# Mutating a nanobody against Entamoeba eIF4E

A tryptophan on a beta strand is the landmark of this site on the putative eukaryotic translation initiation factor 4E (eIF4E) of Entamoeba. The binder is a nanobody, numbered sequentially along its chain, as is the target. All structures and changes in binding here come from computation, with nothing measured.

Target sequence: MTEEVWKIRNYNEEKHQLSDCWELWVDEMSESFSSSELNARSIAIFQTVEEFWSVYSSMSSLQVMPKGVDVYLLKSGNSPNNGQKIILSFSEKVKSEWDLIYQQIVLLCVGSTISYYTSLVGISYSVGSSLKISIWYSGSNETMLSDVVRDINLIPNMVEHTTRISIKN

Starting nanobody: QVQLVETGGGLVQAGGSLRLSCATSGFTLTDQTNGWYRQAPGKERELVASILTNGNLYYADSVKGRFTISRDNAKNTISLEMNSLKPDDTAVYYCNINTLKGGGSSNWGQGTQVTVSS

In silico complex, binder last:
């Protein structure tokens, strides 16, 4: 029996669907604003667990990301233009952990386990003197900050790694 | 004022073809993700096909090889050519234009019904 028959028999399972379809966007804030337009670019789309890992594995380590580049994972058909965002800051003292920190928070979002998931728009990061991770929501709720922070702090070592948490309208 | 208007839906027998069109105004289509979504009764809206800002195309597995997304920048239209239609393709089809430029925006049409009879 050929390898193709074995593959059909063993891989005749459904792909593992995510709760939503997601888009990877990169926004490069040019150091030169004079001539070049700032370009947000959509790079990839994923809607299965398998597609997610293929896209995620192709992303650069946060430790080597240049300043002035914002990276977004957004639910398809949504935009972070109205609502609230929760901003988490992480110092360079834990730079060796930045990739793991980002991955763990991404998994809460893409895996649909974060509080207020139905109003979740997406997640972004930027690197400067610190790592900032923003979680974007399309609306507001009185307990949103405390509930989302609780979810984040259940991640091992997240309390120790986080320098600052804020919410912005 | 921005607008998106879908046309081209209707009733078709299985194996048939339809071409959907989305007339847009107030957009520069090359700066935005241009997508077709569908929603069947009792199901969540799902992405069918998309044109990313880098020009790459994405198709859901259920439509690969049967559907083709395209755009005409001169006419400001986004099209979905649907071939070899199946009853499972029955849904309301929506076009969407999404971008992060200018702080971000996401815009939806009102939808057009596609019904595929066996």
């Amino acid at each position: 029996m050929t390898e193709e028959v074995w593959k059909i028999r063993n891989y005749n399972e459904e792909k593992h669907q995510l709760s939503d379809c997601w888009e990877l966007w990169v926004d490069e804030m040019s150091e030169s604003f004079s001539s070049s337009e700032l370009n947000a670019r959509s790079i990839a789309i994923f809607q299965t667990v398998e597609e997610f890992w293929s896209v995620y594995s192709s992303m650069s380590s946060l430790q080597v990301m240049p300043k002035g580049v914002d990276v977004y994972l957004l639910k398809s058909g949504n935009s972070p233009n109205n609502g609230q965002k929760i901003i988490l800051s992480f110092s360079e003292k834990v730079k060796s952990e930045w990739d793991l920190i980002y991955q763990q928070i991404v998994l809460l979002c893409v895996g649909s386990t974060i509080s207020y998931y139905t109003s979740l728009v997406g997640i972004s990061y930027s690197v400067g003197s610190s790592l900032k991770i923003s979680i974007w929501y399309s609306g507001s709720n009185e307990t949103m900050l405390s509930d989302v922070v609780r979810d984040i702090n259940l991640i091992p070592n997240m309390v120790e790694h986080t320098t600052r948490i804020s919410i912005k309208n | 004022q921005v607008q998106l208007v879908e046309t081209g839906g209707g009733l078709v027998q299985a194996g048939g073809s339809l071409r959907l069109s989305c007339a847009t105004s107030g957009f520069t289509l090359t700066d935005q993700t241009n997508g077709w979504y569908r929603q069947a009764p009792g199901k969540e809206r799902e992405l069918v096909a998309s044109i990313l800002t880098n020009g790459n195309l994405y198709y859901a597995d259920s439509v690969k090889g049967r559907f083709t997304i395209s755009r005409d920048n001169a006419k400001n239209t986004i099209s979905l050519e649907m071939n070899s239609l199946k009853p499972d393709d029955t849904a309301v089809y929506y076009c969407n234009i999404n971008t992060l430029k200018g702080g971000g925006s996401s815009n939806w049409g009102q939808g057009t019904q596609v019904t595929v009879s066996s």

In the starting model, that tryptophan, target Trp25, touches binder Thr33 in CDR1, Thr53 in CDR2 and Leu100 in CDR3. CDR2 also lies against the target strand from Ser42 to Ile45, while CDR3 and the framework meet the target loop from Ser76 to Asn81. Each round mutates the incumbent, meaning the best nanobody so far.

## Round 1: Leu52Thr and Ser106Gln

Leu52Thr with Ser106Gln underperforms the starting design by a wide margin in silico. Binder Leu52 covers the target strand from Ser42 to Ile45, and Ser106 in CDR3 hydrogen bonds to the backbone of target Gly77. Threonine may be too short and polar to cover that strand, but the variant cannot be placed reliably, so this is an inference.

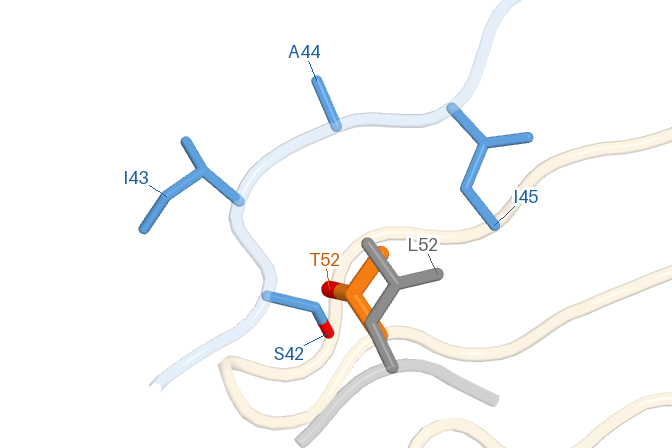
Leu52Thr beside target Ser42 to Ile45, with the old side chain gray, the new one orange and target residues blue. In every panel, a dashed line is a polar contact in that particular model; the text goes by what most predictions agree on, which may be fewer bonds.

## Round 2: Thr53Ile and Gly103Asp

Thr53Ile and Gly103Asp together also underperform badly, leaving no trustworthy model of the complex. Binder Thr53 rests on target Trp25 and hydrogen bonds to both the side chain and backbone of target Ser42. Isoleucine keeps the branched shape but lacks the hydroxyl. Gly103 in CDR3 only grazes target Pro80 and Asn81, though aspartate could restrict the binder's loop.

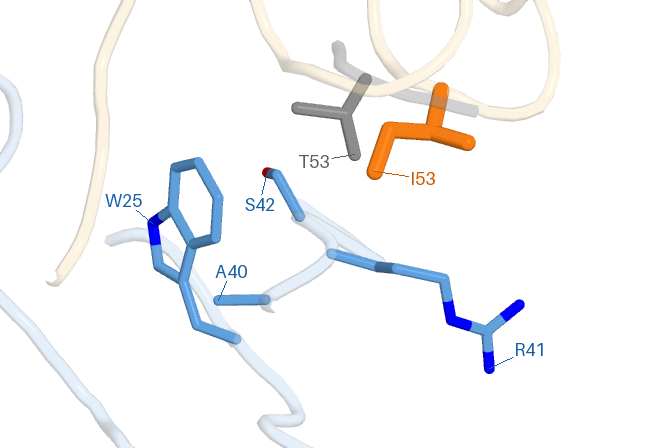
Thr53Ile with target Trp25, Ala40, Arg41 and Ser42.

## Round 3: Thr53His and Tyr58Ser

With Thr53His and Tyr58Ser, the design falls far below the incumbent in silico. Histidine puts a ring where threonine fits against target Trp25 and Ser42. Serine removes the CDR2 tyrosine that lies on target Ile45 and hydrogen bonds to target Gln47 and Glu51. Either could explain why no dependable pose emerges.

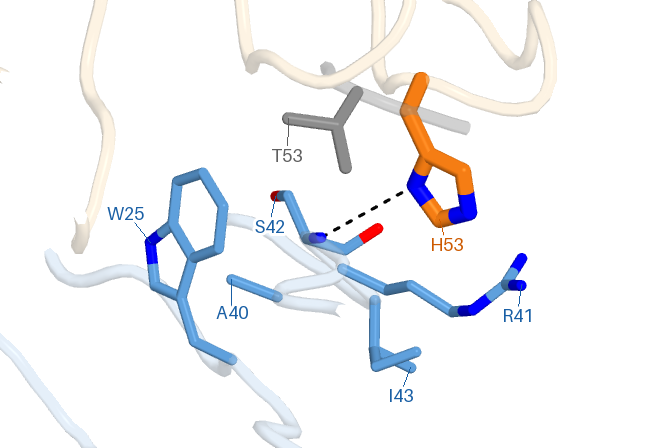
Thr53His near target Trp25 and Ala40 to Ile43.

## Round 4: Asn98Tyr and Leu100Lys

The CDR3 pair Asn98Tyr and Leu100Lys underperforms heavily, so the starting design remains the incumbent. Binder Leu100 occupies a hydrophobic patch formed by target Trp25, Ala40, Tyr72, Leu74 and Pro80, where burying a charge would probably be costly. Tyrosine may also disrupt the hydrogen bond from binder Asn98 to the backbone of target Asn78. The variant's placement is too uncertain to check either idea.

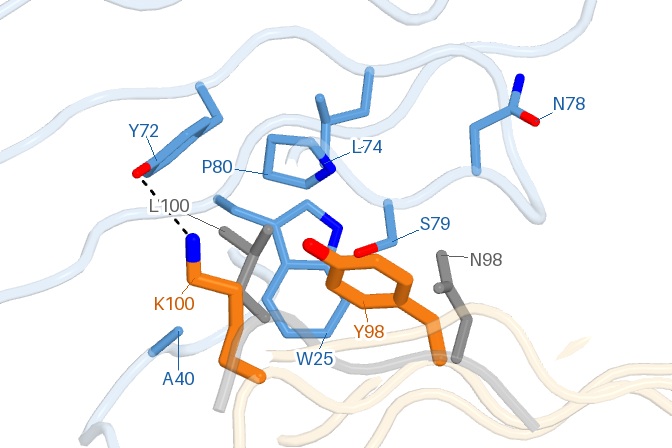
Leu100Lys and Asn98Tyr among target Trp25, Tyr72, Leu74, Asn78 and Pro80.

## Round 5: Asp31Asn and Gly55Asp

Asp31Asn plus Gly55Asp outperforms the starting design in silico and becomes the incumbent. Asp31 in CDR1 has no lasting partner, whereas Asn31 hydrogen bonds to the backbone of target Glu37. An amide can donate a hydrogen bond and avoids putting negative charge near a glutamate, which may explain the gain.

Binder Thr33 and Asn98 also pick up contacts with target Glu23, while framework Tyr37 loses its bond to target Gly77. Position 55 in CDR2 makes no stable contact before or after, but an indirect contribution remains possible.

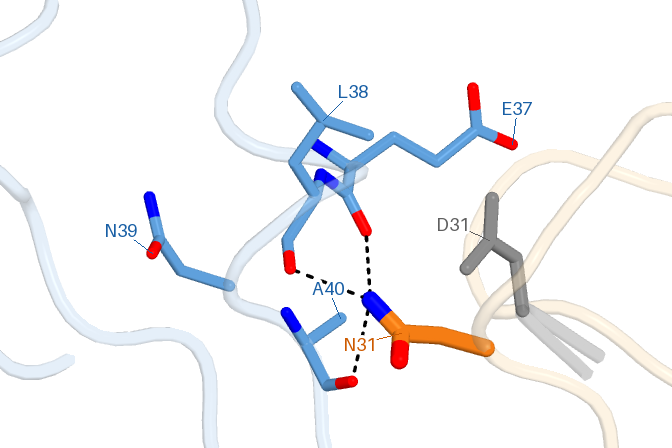
Asp31Asn beside target Glu37, Leu38, Asn39 and Ala40.

## Round 6: Thr28Ile and Leu52Pro

Adding Thr28Ile and Leu52Pro makes the design underperform severely, with no credible pose. Thr28 in CDR1 has no persistent target contact, so suspicion falls on proline. It would give up leucine's reach across target Ser42 to Ile45 and could distort the CDR2 backbone.

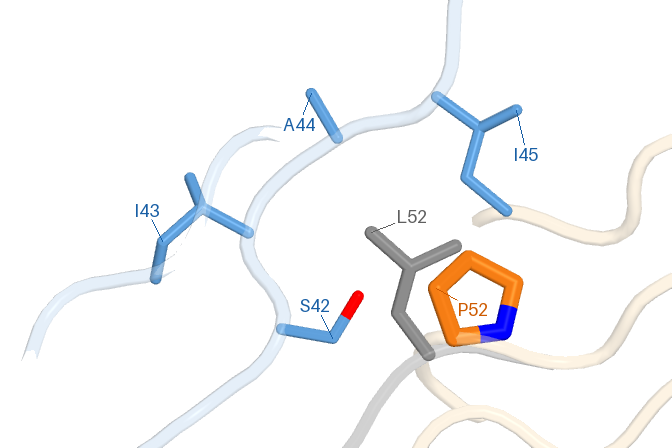
Leu52Pro against target Ser42, Ile43, Ala44 and Ile45.

## Round 7: Tyr58Phe and Thr99Ser

The variant carrying Tyr58Phe and Thr99Ser outperforms the incumbent in silico, and both mutations carry forward. Without its hydroxyl, the ring at binder position 58 gives up hydrogen bonds to target Gln47 and Glu51 and settles against target Cys21, Ile45 and Gln47. Polar groups must shed water to pair up, so nonpolar packing may be the better bargain here.

Ser99 in CDR3, like the threonine it replaces, only brushes the target. Elsewhere, binder Tyr37 regains its bond to target Gly77, and binder Thr33 loses its bond to target Ser42.

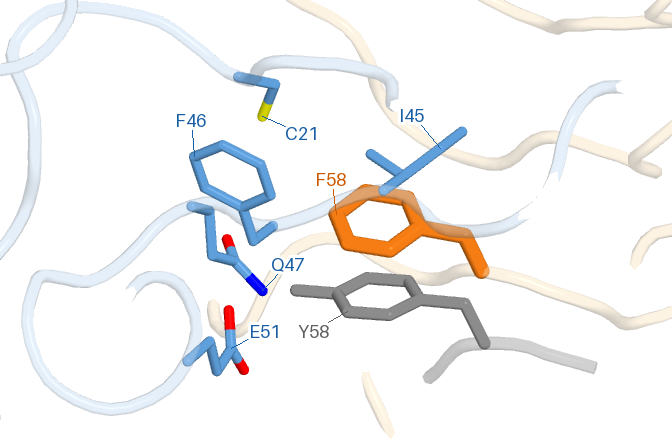
Tyr58Phe with target Cys21, Ile45, Gln47 and Glu51.

## Round 8: Leu52Arg and Asn98Gln

Leu52Arg combined with Asn98Gln greatly underperforms. The nanobody adopts a different pose, in which Arg52 forms salt bridges with target Asp27 and Asp70 instead of covering the strand. Binder Gln98 loses the bond to target Asn78 and only skims target Asp27, Met29 and Leu38. The new salt bridges apparently do not make up for the arrangement they replace.

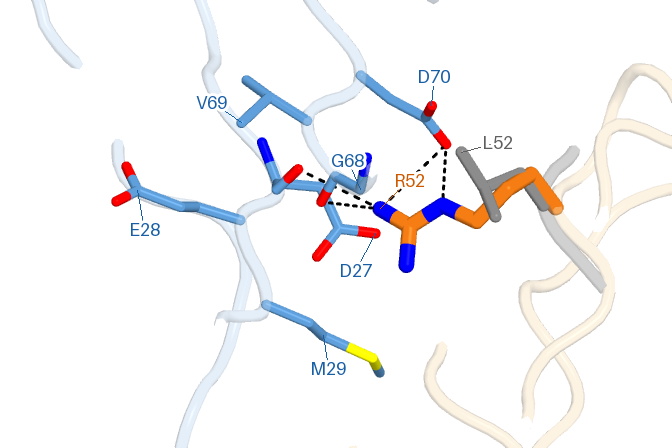
Leu52Arg near target Asp27, Met29 and Asp70, with the old binder laid onto the new pose.

## Round 9: Ser50Tyr and Leu100Gly

A large drop in silico follows Ser50Tyr and Leu100Gly. Glycine removes the side chain that sits against target Trp25, Asp27, Ala40, Tyr72 and Pro80, and probably loosens CDR3. Ser50 in CDR2 lightly touches target Ile45, where a tyrosine might crowd the interface. No reliable pose is available to distinguish these effects.

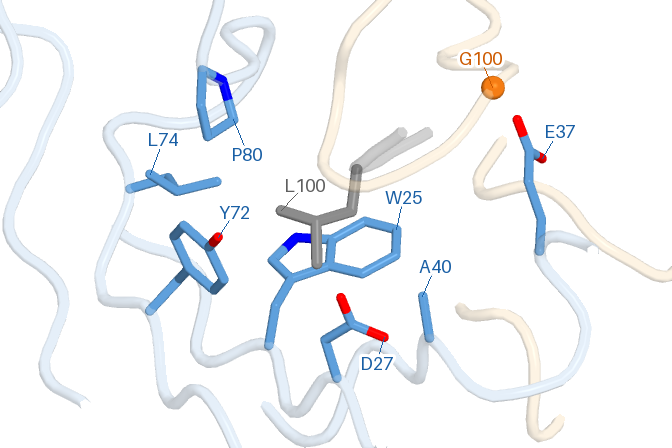
Leu100Gly among target Trp25, Ala40, Tyr72 and Pro80, with the variant laid onto the earlier design's pose.

## Round 10: Thr30Ser and Phe58Tyr

Thr30Ser with Phe58Tyr underperforms the incumbent. The restored tyrosine recovers its hydrogen bonds to target Gln47 and Glu51 but leaves target Cys21, and the binder's framework loses packing on target Ser76 and Gly77. Neither residue at CDR1 position 30 engages the target steadily, so the result supports a preference for phenylalanine at 58.

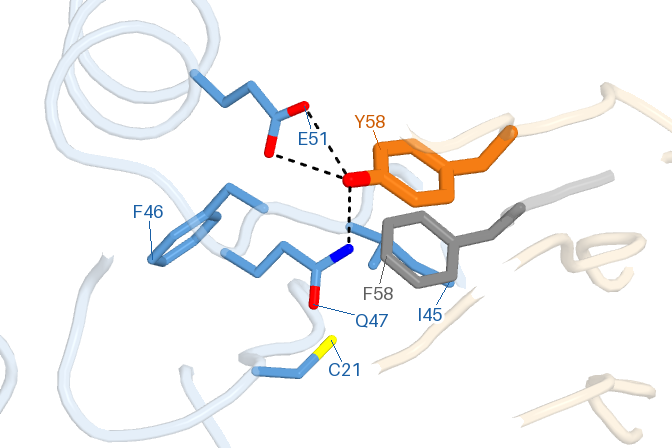
Phe58Tyr with target Cys21, Ile45, Gln47 and Glu51.

## Round 11: Leu100Phe and Gly104Tyr

Placing Leu100Phe and Gly104Tyr in CDR3 gives a design that underperforms in silico. Binder Phe100 still reaches target Trp25 and Tyr72 and adds a backbone hydrogen bond with target Ala40. Binder Tyr104, replacing a glycine with little contact, lies against target Trp25, Leu74, Asn78 and Pro80 and hydrogen bonds to target Glu23 and Gly77.

However, the pose shifts, and framework Tyr37 loses its hold on target Gly77. The larger rings may gain their contacts at the expense of the overall fit.

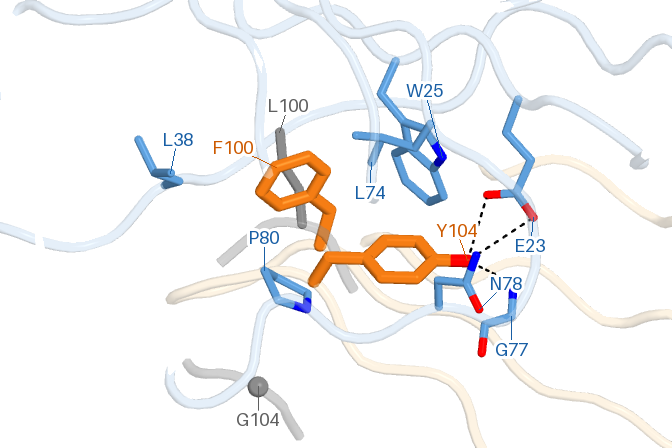
Leu100Phe and Gly104Tyr among target Glu23, Trp25, Leu38, Leu74 and Gly77.

## Round 12: Gln32Ala and Ser99Thr

Gln32Ala and Ser99Thr together outperform the incumbent in silico and are kept, returning position 99 to its original residue. Gln32 in CDR1 has no steady partner, and Ala32 only grazes target Trp25. Binder Thr99 brushes target Trp25 and Ser79 just as serine does. The contacts do not explain this gain.

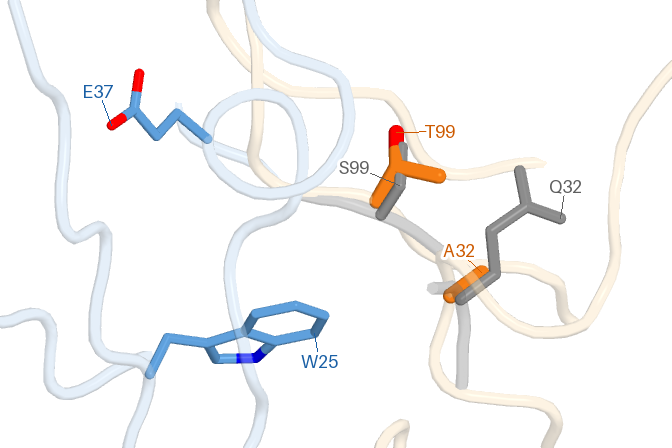
Ser99Thr and Gln32Ala with target Trp25 and Glu37.

## Round 13: Phe58Tyr and Lys101Arg

Phe58Tyr paired with Lys101Arg underperforms the new incumbent. Tyrosine again trades target Cys21 for polar contacts. Lys101 in CDR3 hydrogen bonds to the backbone of target Glu37 and leans on target Leu38, and arginine exchanges both for a salt bridge with target Asp27. Binder Tyr37 also loses target Gly77. Either mutation could be responsible.

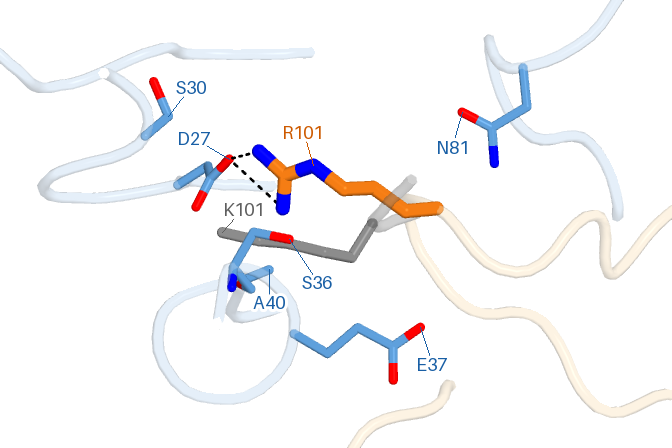
Lys101Arg near target Asp27, Ser36 and Glu37, with the old binder laid onto the new pose.

## Round 14: Asn54Tyr and Lys101Arg

With Asn54Tyr and Lys101Arg, the design underperforms by a large margin in silico. Asn54 in CDR2 skims target Ser42 and Ile43, while Tyr54 rests on target Arg41. Binder Arg101 again pairs with target Asp27 and also contacts target Ser36, Glu37 and Asn81.

Hydrogen bonds disappear between binder Asp61 and target Gln47, and between binder Ser106 and target Gly77. These losses may contribute, but they do not clearly account for so large a drop.

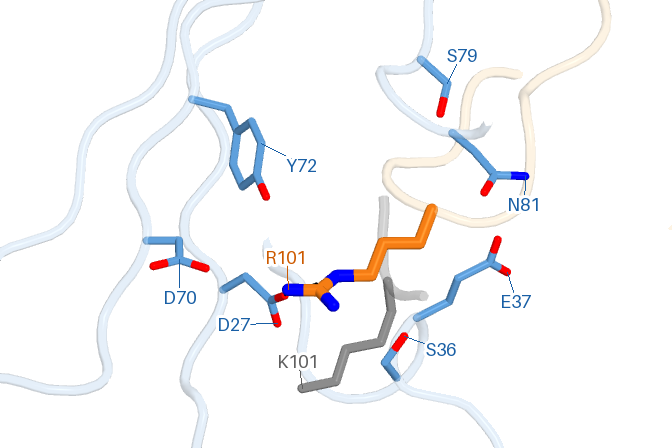
Lys101Arg with target Asp27, Ser36, Glu37 and Asn81.

## Round 15: Phe58Arg and Ser105Phe

Phe58Arg plus Ser105Phe underperforms sharply and yields no convincing complex. Arginine replaces the ring on target Cys21 and Ile45 with a flexible, charged chain, probably a poor match for that surface. Ser105 in CDR3 hardly touches target Ser79, and the effect of enlarging it is unclear.

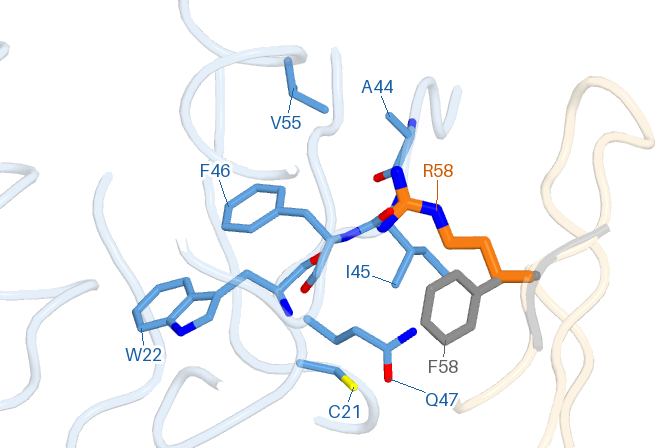
Phe58Arg near target Cys21, Ile45 and Gln47, with the variant laid onto the earlier design's pose.

## Round 16: Thr53Ile and Phe58Tyr

The incumbent far outperforms the combination of Thr53Ile and Phe58Tyr in silico. Binder Ile53 still touches target Trp25 and Ser42, but its hydrogen bonds to Ser42 are gone. Binder Tyr58 makes its familiar trade of target Cys21 for Glu51. Since rounds 10 and 13 include that tyrosine and suffer less, the missing threonine hydroxyl probably adds to the damage.

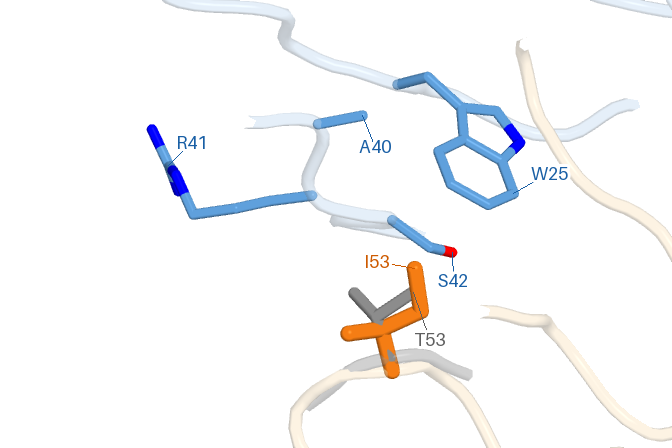
Thr53Ile beside target Trp25, Ala40, Arg41 and Ser42.

## Round 17: Phe58Arg and Gly104Asn

Phe58Arg with Gly104Asn underperforms drastically, and the incumbent stands. Arginine again removes the ring from target Cys21 and Ile45. Binder Gly104 hydrogen bonds through its backbone to target Asn81, possibly in a conformation that suits glycine best. Without a dependable pose, both explanations remain tentative.

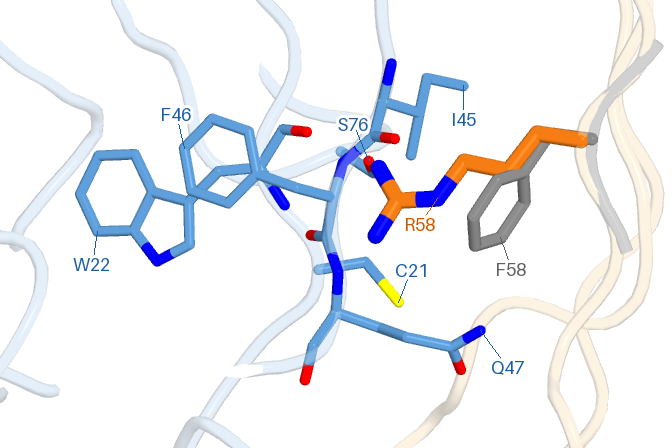
Phe58Arg near target Cys21, Ile45, Gln47 and Ser76, with the variant laid onto the earlier design's pose.

## The resulting design

The best design comes from round 12 and carries Asp31Asn, Gln32Ala, Gly55Asp and Tyr58Phe. It far outperforms the starting nanobody in silico, and its interface is predicted with confidence.

Final nanobody: QVQLVETGGGLVQAGGSLRLSCATSGFTLTNATNGWYRQAPGKERELVASILTNDNLFYADSVKGRFTISRDNAKNTISLEMNSLKPDDTAVYYCNINTLKGGGSSNWGQGTQVTVSS

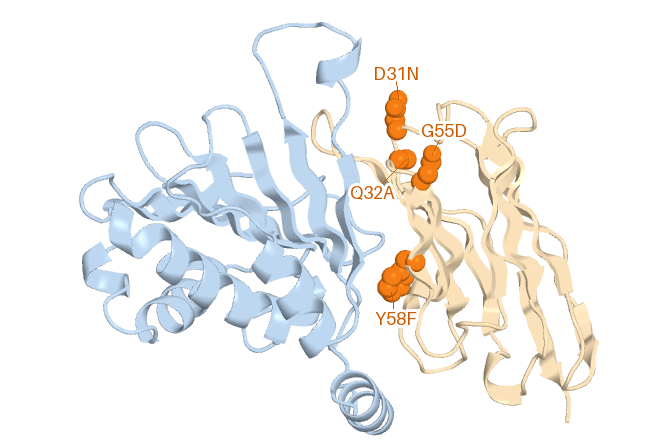
The whole final complex, with the target pale blue, the binder pale orange and side chains that differ from the start as orange spheres.

## What this target wants from a binder

The predictions favor nonpolar side chains at three binder positions: Leu52 across target Ser42 to Ile45, Phe58 on target Cys21 and Ile45, and Leu100 against target Trp25, Tyr72 and Pro80. At binder position 53 they favor threonine, which can both touch target Trp25 and hydrogen bond to target Ser42. Because mutations come in pairs, each individual preference is an inference.

Around that core, the favored model uses binder Asn98, Lys101, Ser106 and framework Tyr37 to hydrogen bond to the target's backbone, and keeps glycine at 104. Neutral Asn31 and small Ala32 in CDR1 both accompany gains.

The predictions disfavor designs that shrink or charge binder positions 52, 58 or 100, remove the hydroxyl at 53, put arginine at 101, or place aromatic rings at both 100 and 104. An added salt bridge or hydrogen bond needs weighing against what it displaces, since several variants gain one and still have weaker predicted binding.